# Designing a minibinder for an archaeal acyltransferase

The target is an acyltransferase from Archaea, possibly a single domain of it.

Target sequence: MNRVSKEYNDFCIIVGKPKIADNVWIGYFTLLDGSGGLIVEENVSISSGAQIITHSTHVRTVRESKFINGRKNDKDVLHAPVKIERGCFIGSNAVVLMGVTIGHHSIIGAGTVVTKDVPPYSMVTGVPGKVTGSSKKFLKNDSKD

Starting minibinder: GRKKMDFKGMTPNEMMVAALEAELEELEEMKKKSDEPEWVQVLINFVAAELAEYQARVAAENQ

Predicted structure:
């Protein structure tokens, strides 16, 4: 059974021991899977409904190999770490798949499925996620328009 | 900070409104602690836009 973390809220599920910096928001209805290694740096906001995945059982399922000789088979469970660098925003109901690094100051749009590394200062949307622009454009608060 | 939340009797859209309101409050606190408050303001603006979208969905449910 995954554990609800009392440190953040009663509605996030934390698996394993992710390394989460101070000054981080972890929203409601979220999953933070640290079983394959998860680092969340400072000033990150993980919005409600987001899921951060660091393992997959799809190989074990397809091979029908969950149990071998009465023992649970963990050899067909894949793990790969995720790192969410400082200042990132993971939008509502976004999914980050195993093995991804999200570069600092990047914005992952709501509902995006991130399947590949994201460069710093990116805006990423869609399924699968694609870099659709630079997040730097949101730093300028010019009244011009 | 640790937030206590009760979603009893809410629709899924209402639950998202409540969750995003809480996120907005926390982002304002994060801004006070951050060495990059202008960047945290960018995140606040994104959450506010998402909140407005869900508020519109809730309003549509009540018509």
């Amino acid at each position: 059974m995954n554990r609800v973390s009392k440190e953040y809220n009663d509605f996030c599920i934390i698996v394993g021991k992710p390394k989460i910096a101070d000054n981080v928001w972890i929203g409601y209805f979220t999953l933070l899977d640290g079983s394959g290694g998860l680092i969340v740096e400072e000033n990150v906001s993980i919005s409600s409904g987001a899921q951060i995945i660091t393992h997959s059982t799809h190989v074990r399922t397809v091979r029908e190999s969950k149990f071998i000789n009465g023992r649970k088979n963990d050899k067909d469970v894949l793990h790969a770490p995720v790192k969410i660098e400082r200042g990132c925003f993971i939008g509502s109901n976004a999914v980050v798949l195993m093995g991804v690094t999200i570069g600092h100051h990047s914005i992952i749009g709501a509902g995006t499925v991130v399947t590949k590394d994201v460069p710093p200062y990116s805006m990423v949307t869609g399924v699968p996620g694609k870099v659709t622009g630079s997040s730097k454009k949101f730093l300028k608060n010019d009244s011009k328009d | 900070g640790r937030k206590k939340m009760d979603f009893k009797g809410m629709t899924p859209n209402e639950m998202m409104v409540a969750a995003l309101e809480a996120e907005l409050e926390e982002l304002e606190e994060m801004k006070k602690k951050s060495d990059e408050p202008e960047w945290v303001q960018v995140l606040i603006n994104f959450v506010a836009a998402e909140l407005a979208e869900y508020q519109a969905r809730v309003a549509a449910e009540n018509q």

All structures and outcomes here come from a structural model, so they are plausible predictions that no measurement has confirmed.

Round 1. The starting design, our first template, receives R2N, E23N and K33Q. Binder R2 grazes target E7 and Y8, while K33 rests against target N23. Binder E23 lies against target W25 and S47 and hydrogen-bonds to S45 and S47. Computed binding goes down, and the model cannot place the variant reliably. Losing the acidic hydrogen-bond acceptor at position 23 is one possible cause, but the three mutations cannot be separated.

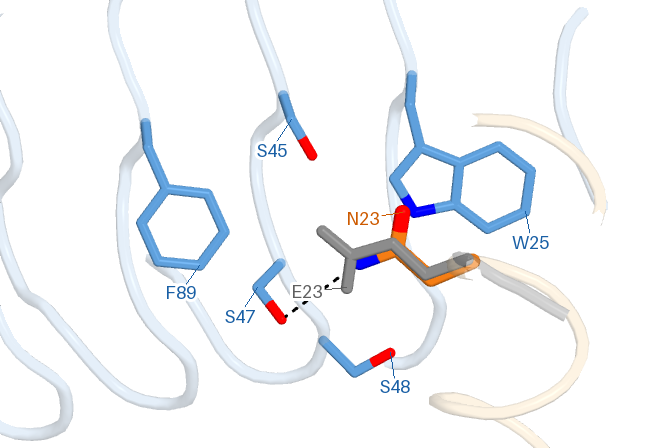
Binder mutation E23N near target W25, S45 and S47, with the old side chain in gray, the new one in orange and target residues in blue. Throughout, dashed lines are the polar contacts of just the one model drawn; the text follows the consensus of the predictions, so the two can differ.

Round 2. K3Q changes a binder loop residue that only brushes target Y28. Predicted binding is essentially unchanged. The glutamine forms a hydrogen bond to Y28, but such a bond may do little more than replace one to water. The template keeps K3.

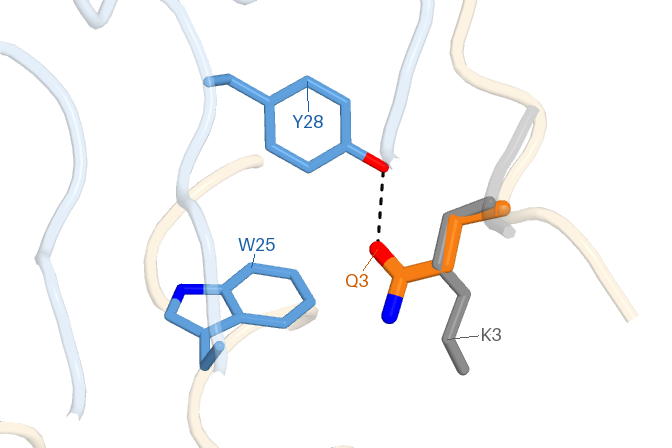
Binder mutation K3Q with target W25 and Y28.

Round 3. F7N replaces a binder loop phenylalanine that nestles among target F11, Y28 and F29. The mutation is predicted to weaken binding sharply, and no dependable complex emerges. A small polar amide probably cannot cover this aromatic patch as a large, greasy ring does.

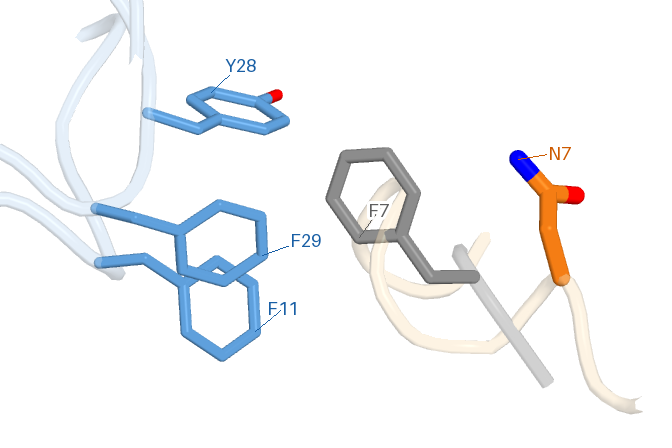
Binder mutation F7N with target F11, Y28 and F29.

Round 4. R2F puts an aromatic ring in place of the binder arginine that skims target E7 and Y8. Computed binding holds steady. The ring settles against target Y8, N9 and D10, but this largely polar loop may offer little reward for hydrophobic contact. R2 stays.

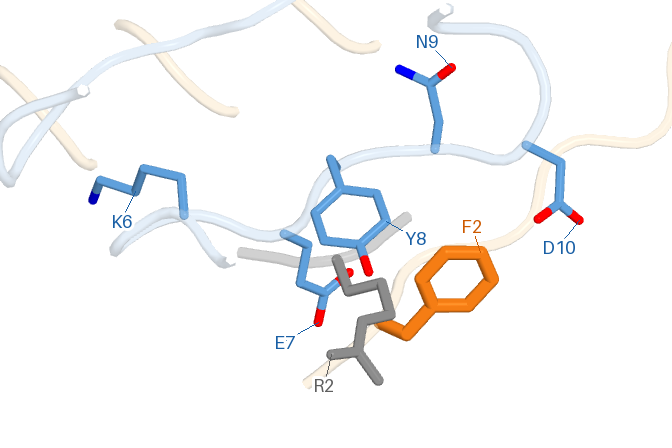
Binder mutation R2F beside the target stretch from K6 to D10.

Round 5. This round combines L20I, E23K and K33E. Binder L20 has only slight contact with target S92, E23 hydrogen-bonds to target S45 and S47 beside W25, and K33 leans on target N23. Computed binding falls steeply, leaving the binder's placement uncertain. Lysine cannot accept hydrogen bonds from serine hydroxyls as glutamate can, so E23K is a reasonable suspect. Either of the other mutations could also contribute.

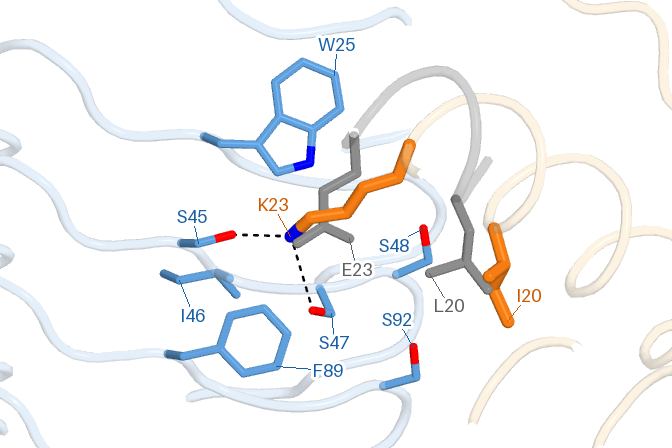
Binder mutations E23K and L20I with target W25, S45, S47 and S92.

Round 6. L43F enlarges a residue on the binder's second helix that sits against target F89. This is predicted to strengthen binding, and the variant becomes the template. The phenylalanine keeps the F89 contact and also reaches target S45, G87 and C88, suggesting that it fills space leucine leaves open. The first helix adjusts too: binder E23 trades its hydrogen bond to target S45 for one to W25, while A22 loses contact with target W25 and M30 with target N43.

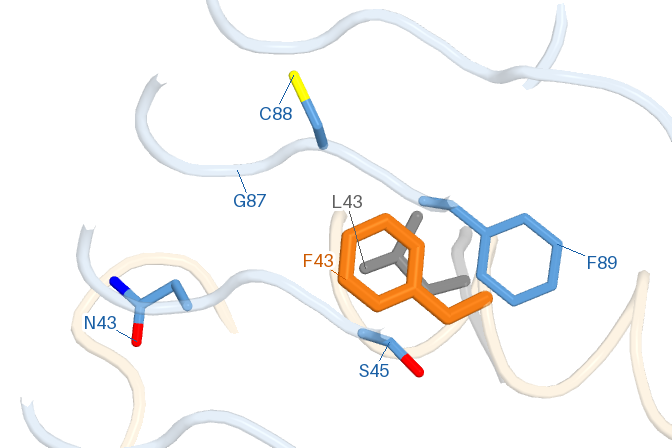
Binder mutation L43F with target S45, G87, C88 and F89.

Round 7. F7L, M16Q and E50D go in together. Binder F7 touches target F11, Y28 and F29, M16 lies on target F29 and S48, and E50 hydrogen-bonds to target S92. Computed binding drops, so the template stands. L7 no longer reaches Y28, Q16 hydrogen-bonds to S48 but gives up F29, and D50 retains the bond to S92. Thinner coverage of the aromatic patch is a likely explanation, even though binder M5 picks up contacts with target F11 and F29.

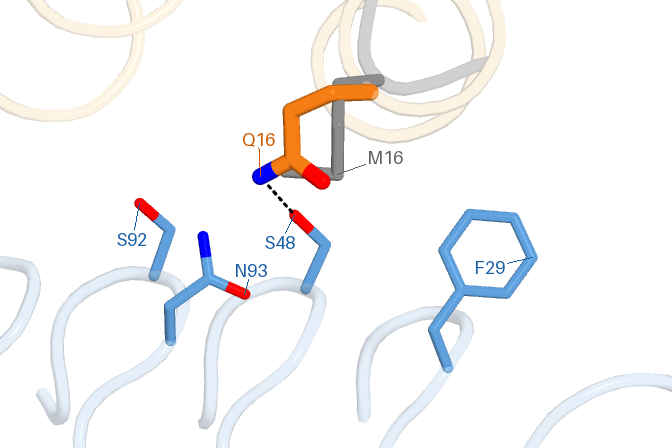
Binder mutation M16Q with target F29 and S48.

Round 8. Now E50D is tried alone, shortening the binder glutamate that rests on and hydrogen-bonds to target S92. There is no appreciable change in predicted binding, and E50 is retained. Aspartate still bonds to S92, so either acid seems adequate, although the bond from binder E23 to target W25 disappears. This points to F7L, M16Q or both as the source of the loss in round 7.

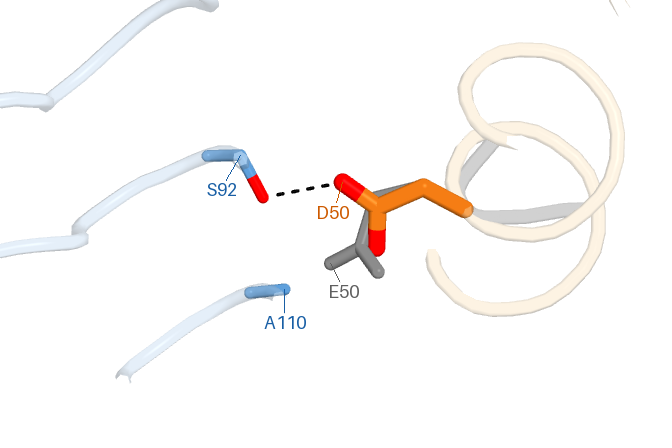
Binder mutation E50D with target S92 and A110.

Round 9. The mutations are F7Y, A19D and S34V. Binder F7 sits in the target's aromatic patch, A19 lies against target Y28, and S34 lightly touches target N23 and N43. Together they are predicted to weaken binding greatly, and the model finds no convincing arrangement. A19D may force a charge against an aromatic ring, and the added hydroxyl at position 7 may lack room, but neither effect is isolated here.

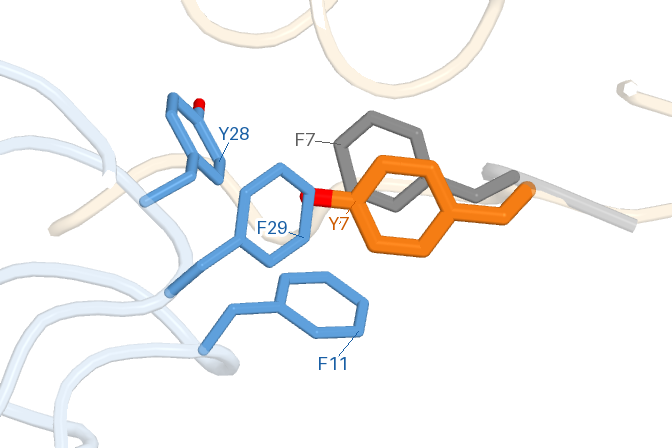
Binder mutation F7Y, overlaid on the template's pose, with target F11, Y28 and F29.

Round 10. M5K, M15Y and A22W are introduced at once. Binder M5 contacts target Y28, M15 contacts target F29, and A22 just brushes Y28. Computed binding goes far down, with no trustworthy structure to inspect. The bulky new rings could crowd the target's own aromatic residues, though the contribution of each mutation is unknown.

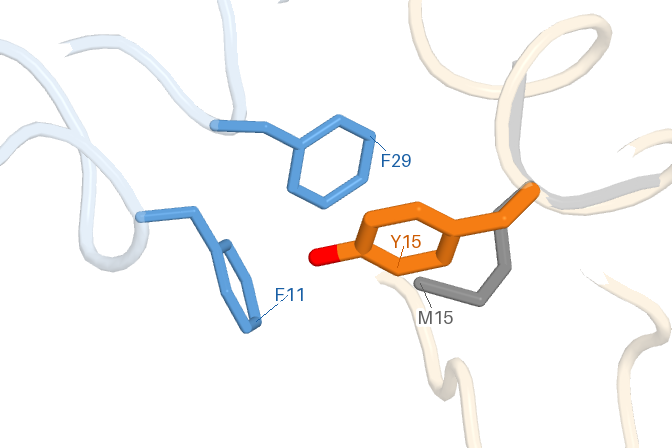
Binder mutation M15Y, overlaid on the template's pose, with target F11 and F29.

Round 11. V42F enlarges a second-helix binder residue that touches F138 and L139 on a target helix. The model predicts weaker binding, and V42 stays. The phenylalanine contacts F138 but loses L139, so the compact valine seems to fit this spot better. An aromatic ring that helps at position 43 need not help one residue away.

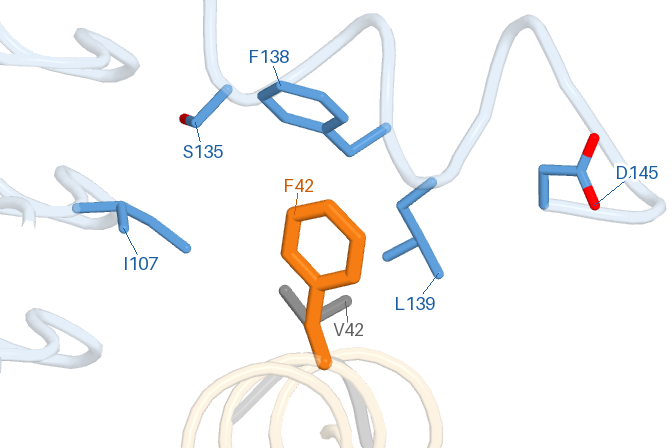
Binder mutation V42F with target I107, S135, F138 and L139.

Round 12. R2A trims the binder arginine, which in this template makes only glancing contact with target Y8, N9 and D10. Computed binding stays about level, and the template is unchanged. Alanine has no persistent contact with the target, and the bond from binder E23 to target W25 drops out. Together with round 4, this suggests that position 2 contributes little.

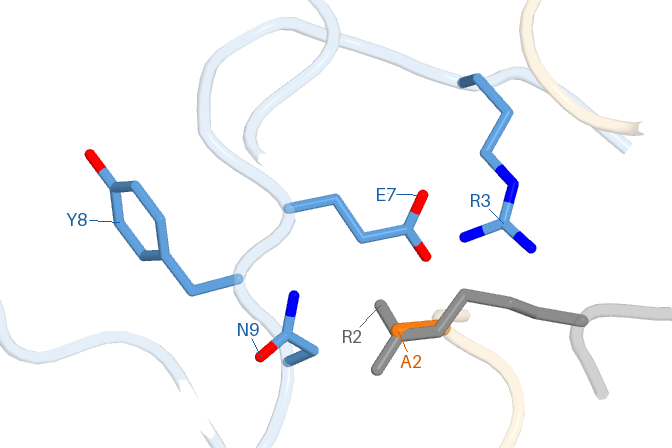
Binder mutation R2A, with the earlier binder overlaid on the variant's pose, near target E7, Y8 and N9.

Round 13. A19Y swaps the binder's small alanine, which lies against target Y28, for a tyrosine. Predicted binding suffers a large drop, and the model cannot settle on a complex. The first helix probably approaches the target too closely here to admit a ring. A need for a small nonpolar residue would also fit the result with A19D in round 9.

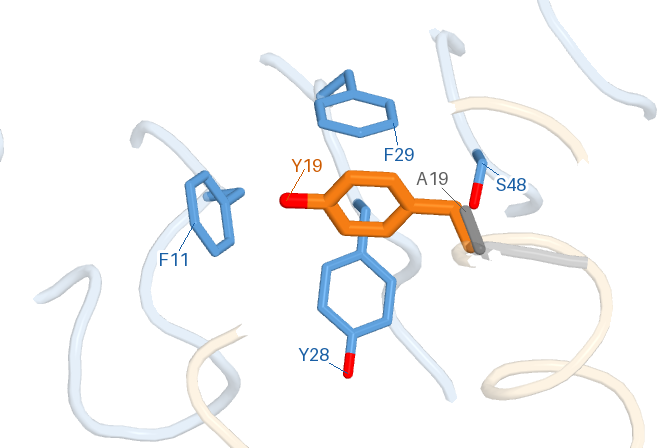
Binder mutation A19Y, overlaid on the template's pose, with target F11, Y28 and F29.

Round 14. M5R, A22V and E23D are combined. Binder M5 rests on target Y28, A22 grazes the same ring, and E23 hydrogen-bonds to target W25 and S47. Computed binding goes up, and all three enter the template. R5 stays against Y28, while V22 touches both W25 and Y28. D23 keeps the W25 bond and switches from S47 to the side chain and backbone of target S48. Farther away, binder E50 gains a bond to the backbone of target S92 and a contact with A110. A snugger fit at position 22 and a better-placed acid at 23 are plausible reasons, but no single mutation can take the credit.

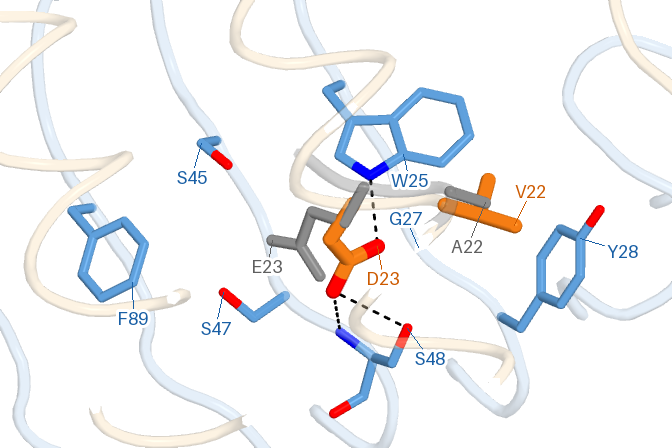
Binder mutations E23D and A22V with target W25, Y28, S47 and S48.

Round 15. L27N changes a first-helix binder leucine that makes only faint contact with target S45. The substitution is predicted to strengthen binding and joins the template. Asparagine hydrogen-bonds to S45, probably supplying a partner that this serine has lacked since binder position 23 shifted its bonds elsewhere. Nearby, binder M30 regains contact with target N43 and loses V24, and D23 lies less closely against target W25.

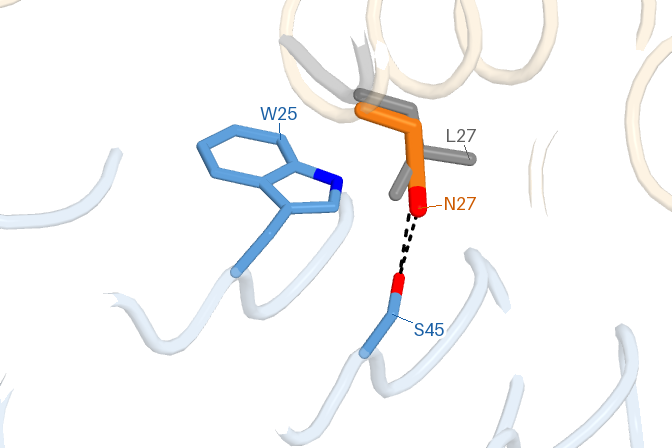
Binder mutation L27N with target W25 and S45.

Round 16. F7E places an acid where the binder's phenylalanine meets target F11, Y28 and F29. Computed binding plunges, and the binder has no well-defined position. Burying a charge among aromatic rings is likely to be costly. Every variant that replaces F7 fares worse than its template, with asparagine and glutamate giving the clearest evidence because each is tested alone.

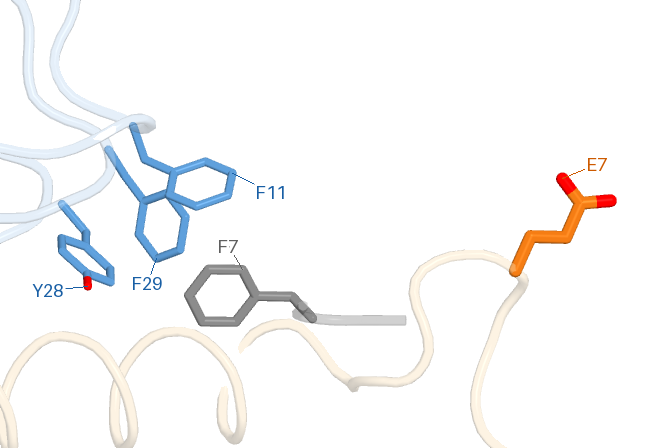
Binder mutation F7E, overlaid on the template's pose, with target F11, Y28 and F29.

Round 17. K33Y replaces a binder lysine that now only skims target N23. This is predicted to weaken binding severely, with no reliable complex. So slight a contact does not explain the result. It does raise the possibility that the K33 mutations in rounds 1 and 5 contributed to those losses.

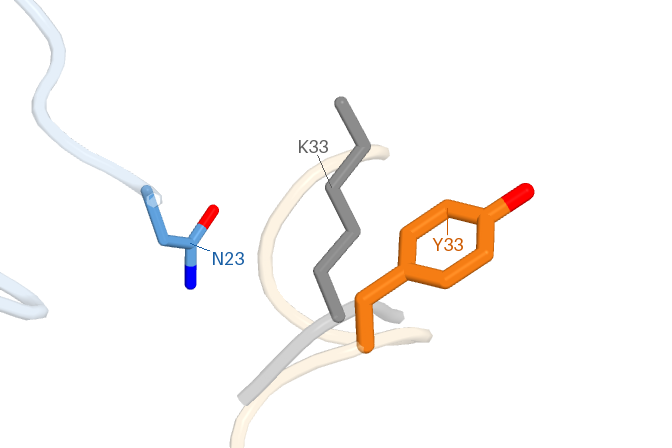
Binder mutation K33Y, overlaid on the template's pose, with target N23.

Round 18. The mutations are M15I, M30L and E36D. Binder M15 lies on target F29. Binder M30 touches target N23, W25, N43 and S45 and shares a backbone hydrogen bond with N23. Binder E36 forms a salt bridge with target R86 and a hydrogen bond with H105. Computed binding goes down heavily, and the model cannot place the variant with any certainty. Each substitution looks conservative, but branched side chains may not follow the surface as flexible methionines do, and aspartate may fall short of glutamate's partners. Their separate effects remain unknown.

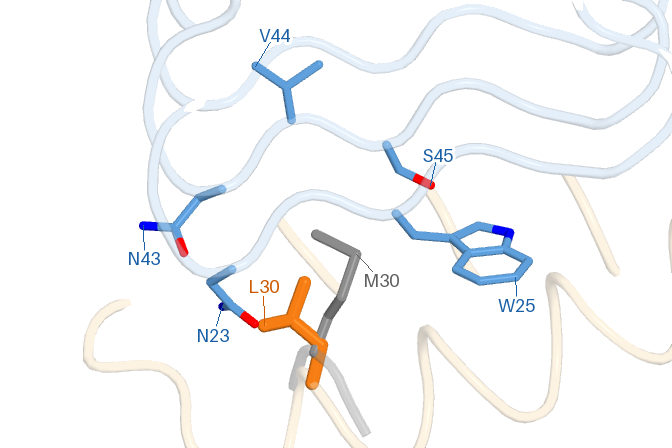
Binder mutation M30L, overlaid on the template's pose, with target N23, W25, N43 and S45.

The best design overall is the template from round 15, carrying M5R, A22V, E23D, L27N and L43F. Its modelled interface is confident, and it is predicted to bind far more strongly than the starting design.

Final minibinder: GRKKRDFKGMTPNEMMVAALEVDLEENEEMKKKSDEPEWVQVFINFVAAELAEYQARVAAENQ

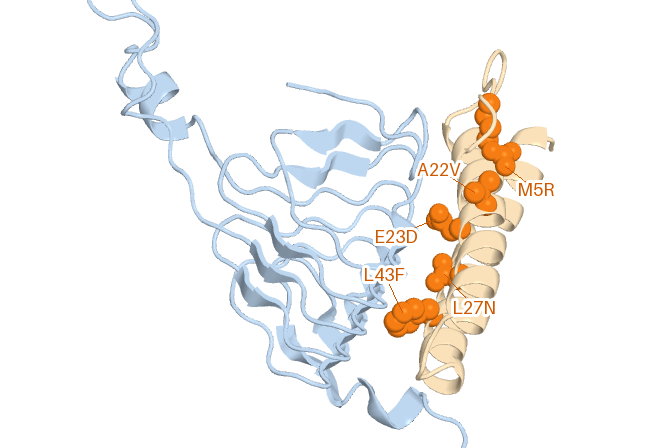
The final complex, with the target in pale blue, the binder in pale orange and side chains that differ from the start as orange spheres.

So what does this target want? At its aromatic patch of F11, Y28 and F29, the predictions favor close hydrophobic coverage: phenylalanine at binder position 7, methionines at 15 and 16, and a small alanine at 19. Binder R5 and V22 line the Y28 side of the patch, although their support comes from a combined round.

Along target W25, S45 and S48, the predictions favor short polar side chains that can hydrogen-bond. Asparagine at binder position 27 helps on its own, and aspartate at 23 belongs to a favorable combination.

The binder's second helix covers another largely hydrophobic surface, including target F89, I107, M123, F138 and L139. Here the predictions favor phenylalanine at position 43 and a compact valine at 42. Binder W39, F46 and V47 also contact this surface, but are never varied. Around it, binder E36 pairs with target R86 and H105, and either acid at position 50 can bond to target S92.

The predictions argue against polar or charged replacements for binder F7, large rings at positions 19 and 42, and tyrosine in place of K33. Changing M15, M30 and E36 together is also unfavorable. Extra contacts from binder positions 2 and 3 bring no computed gain.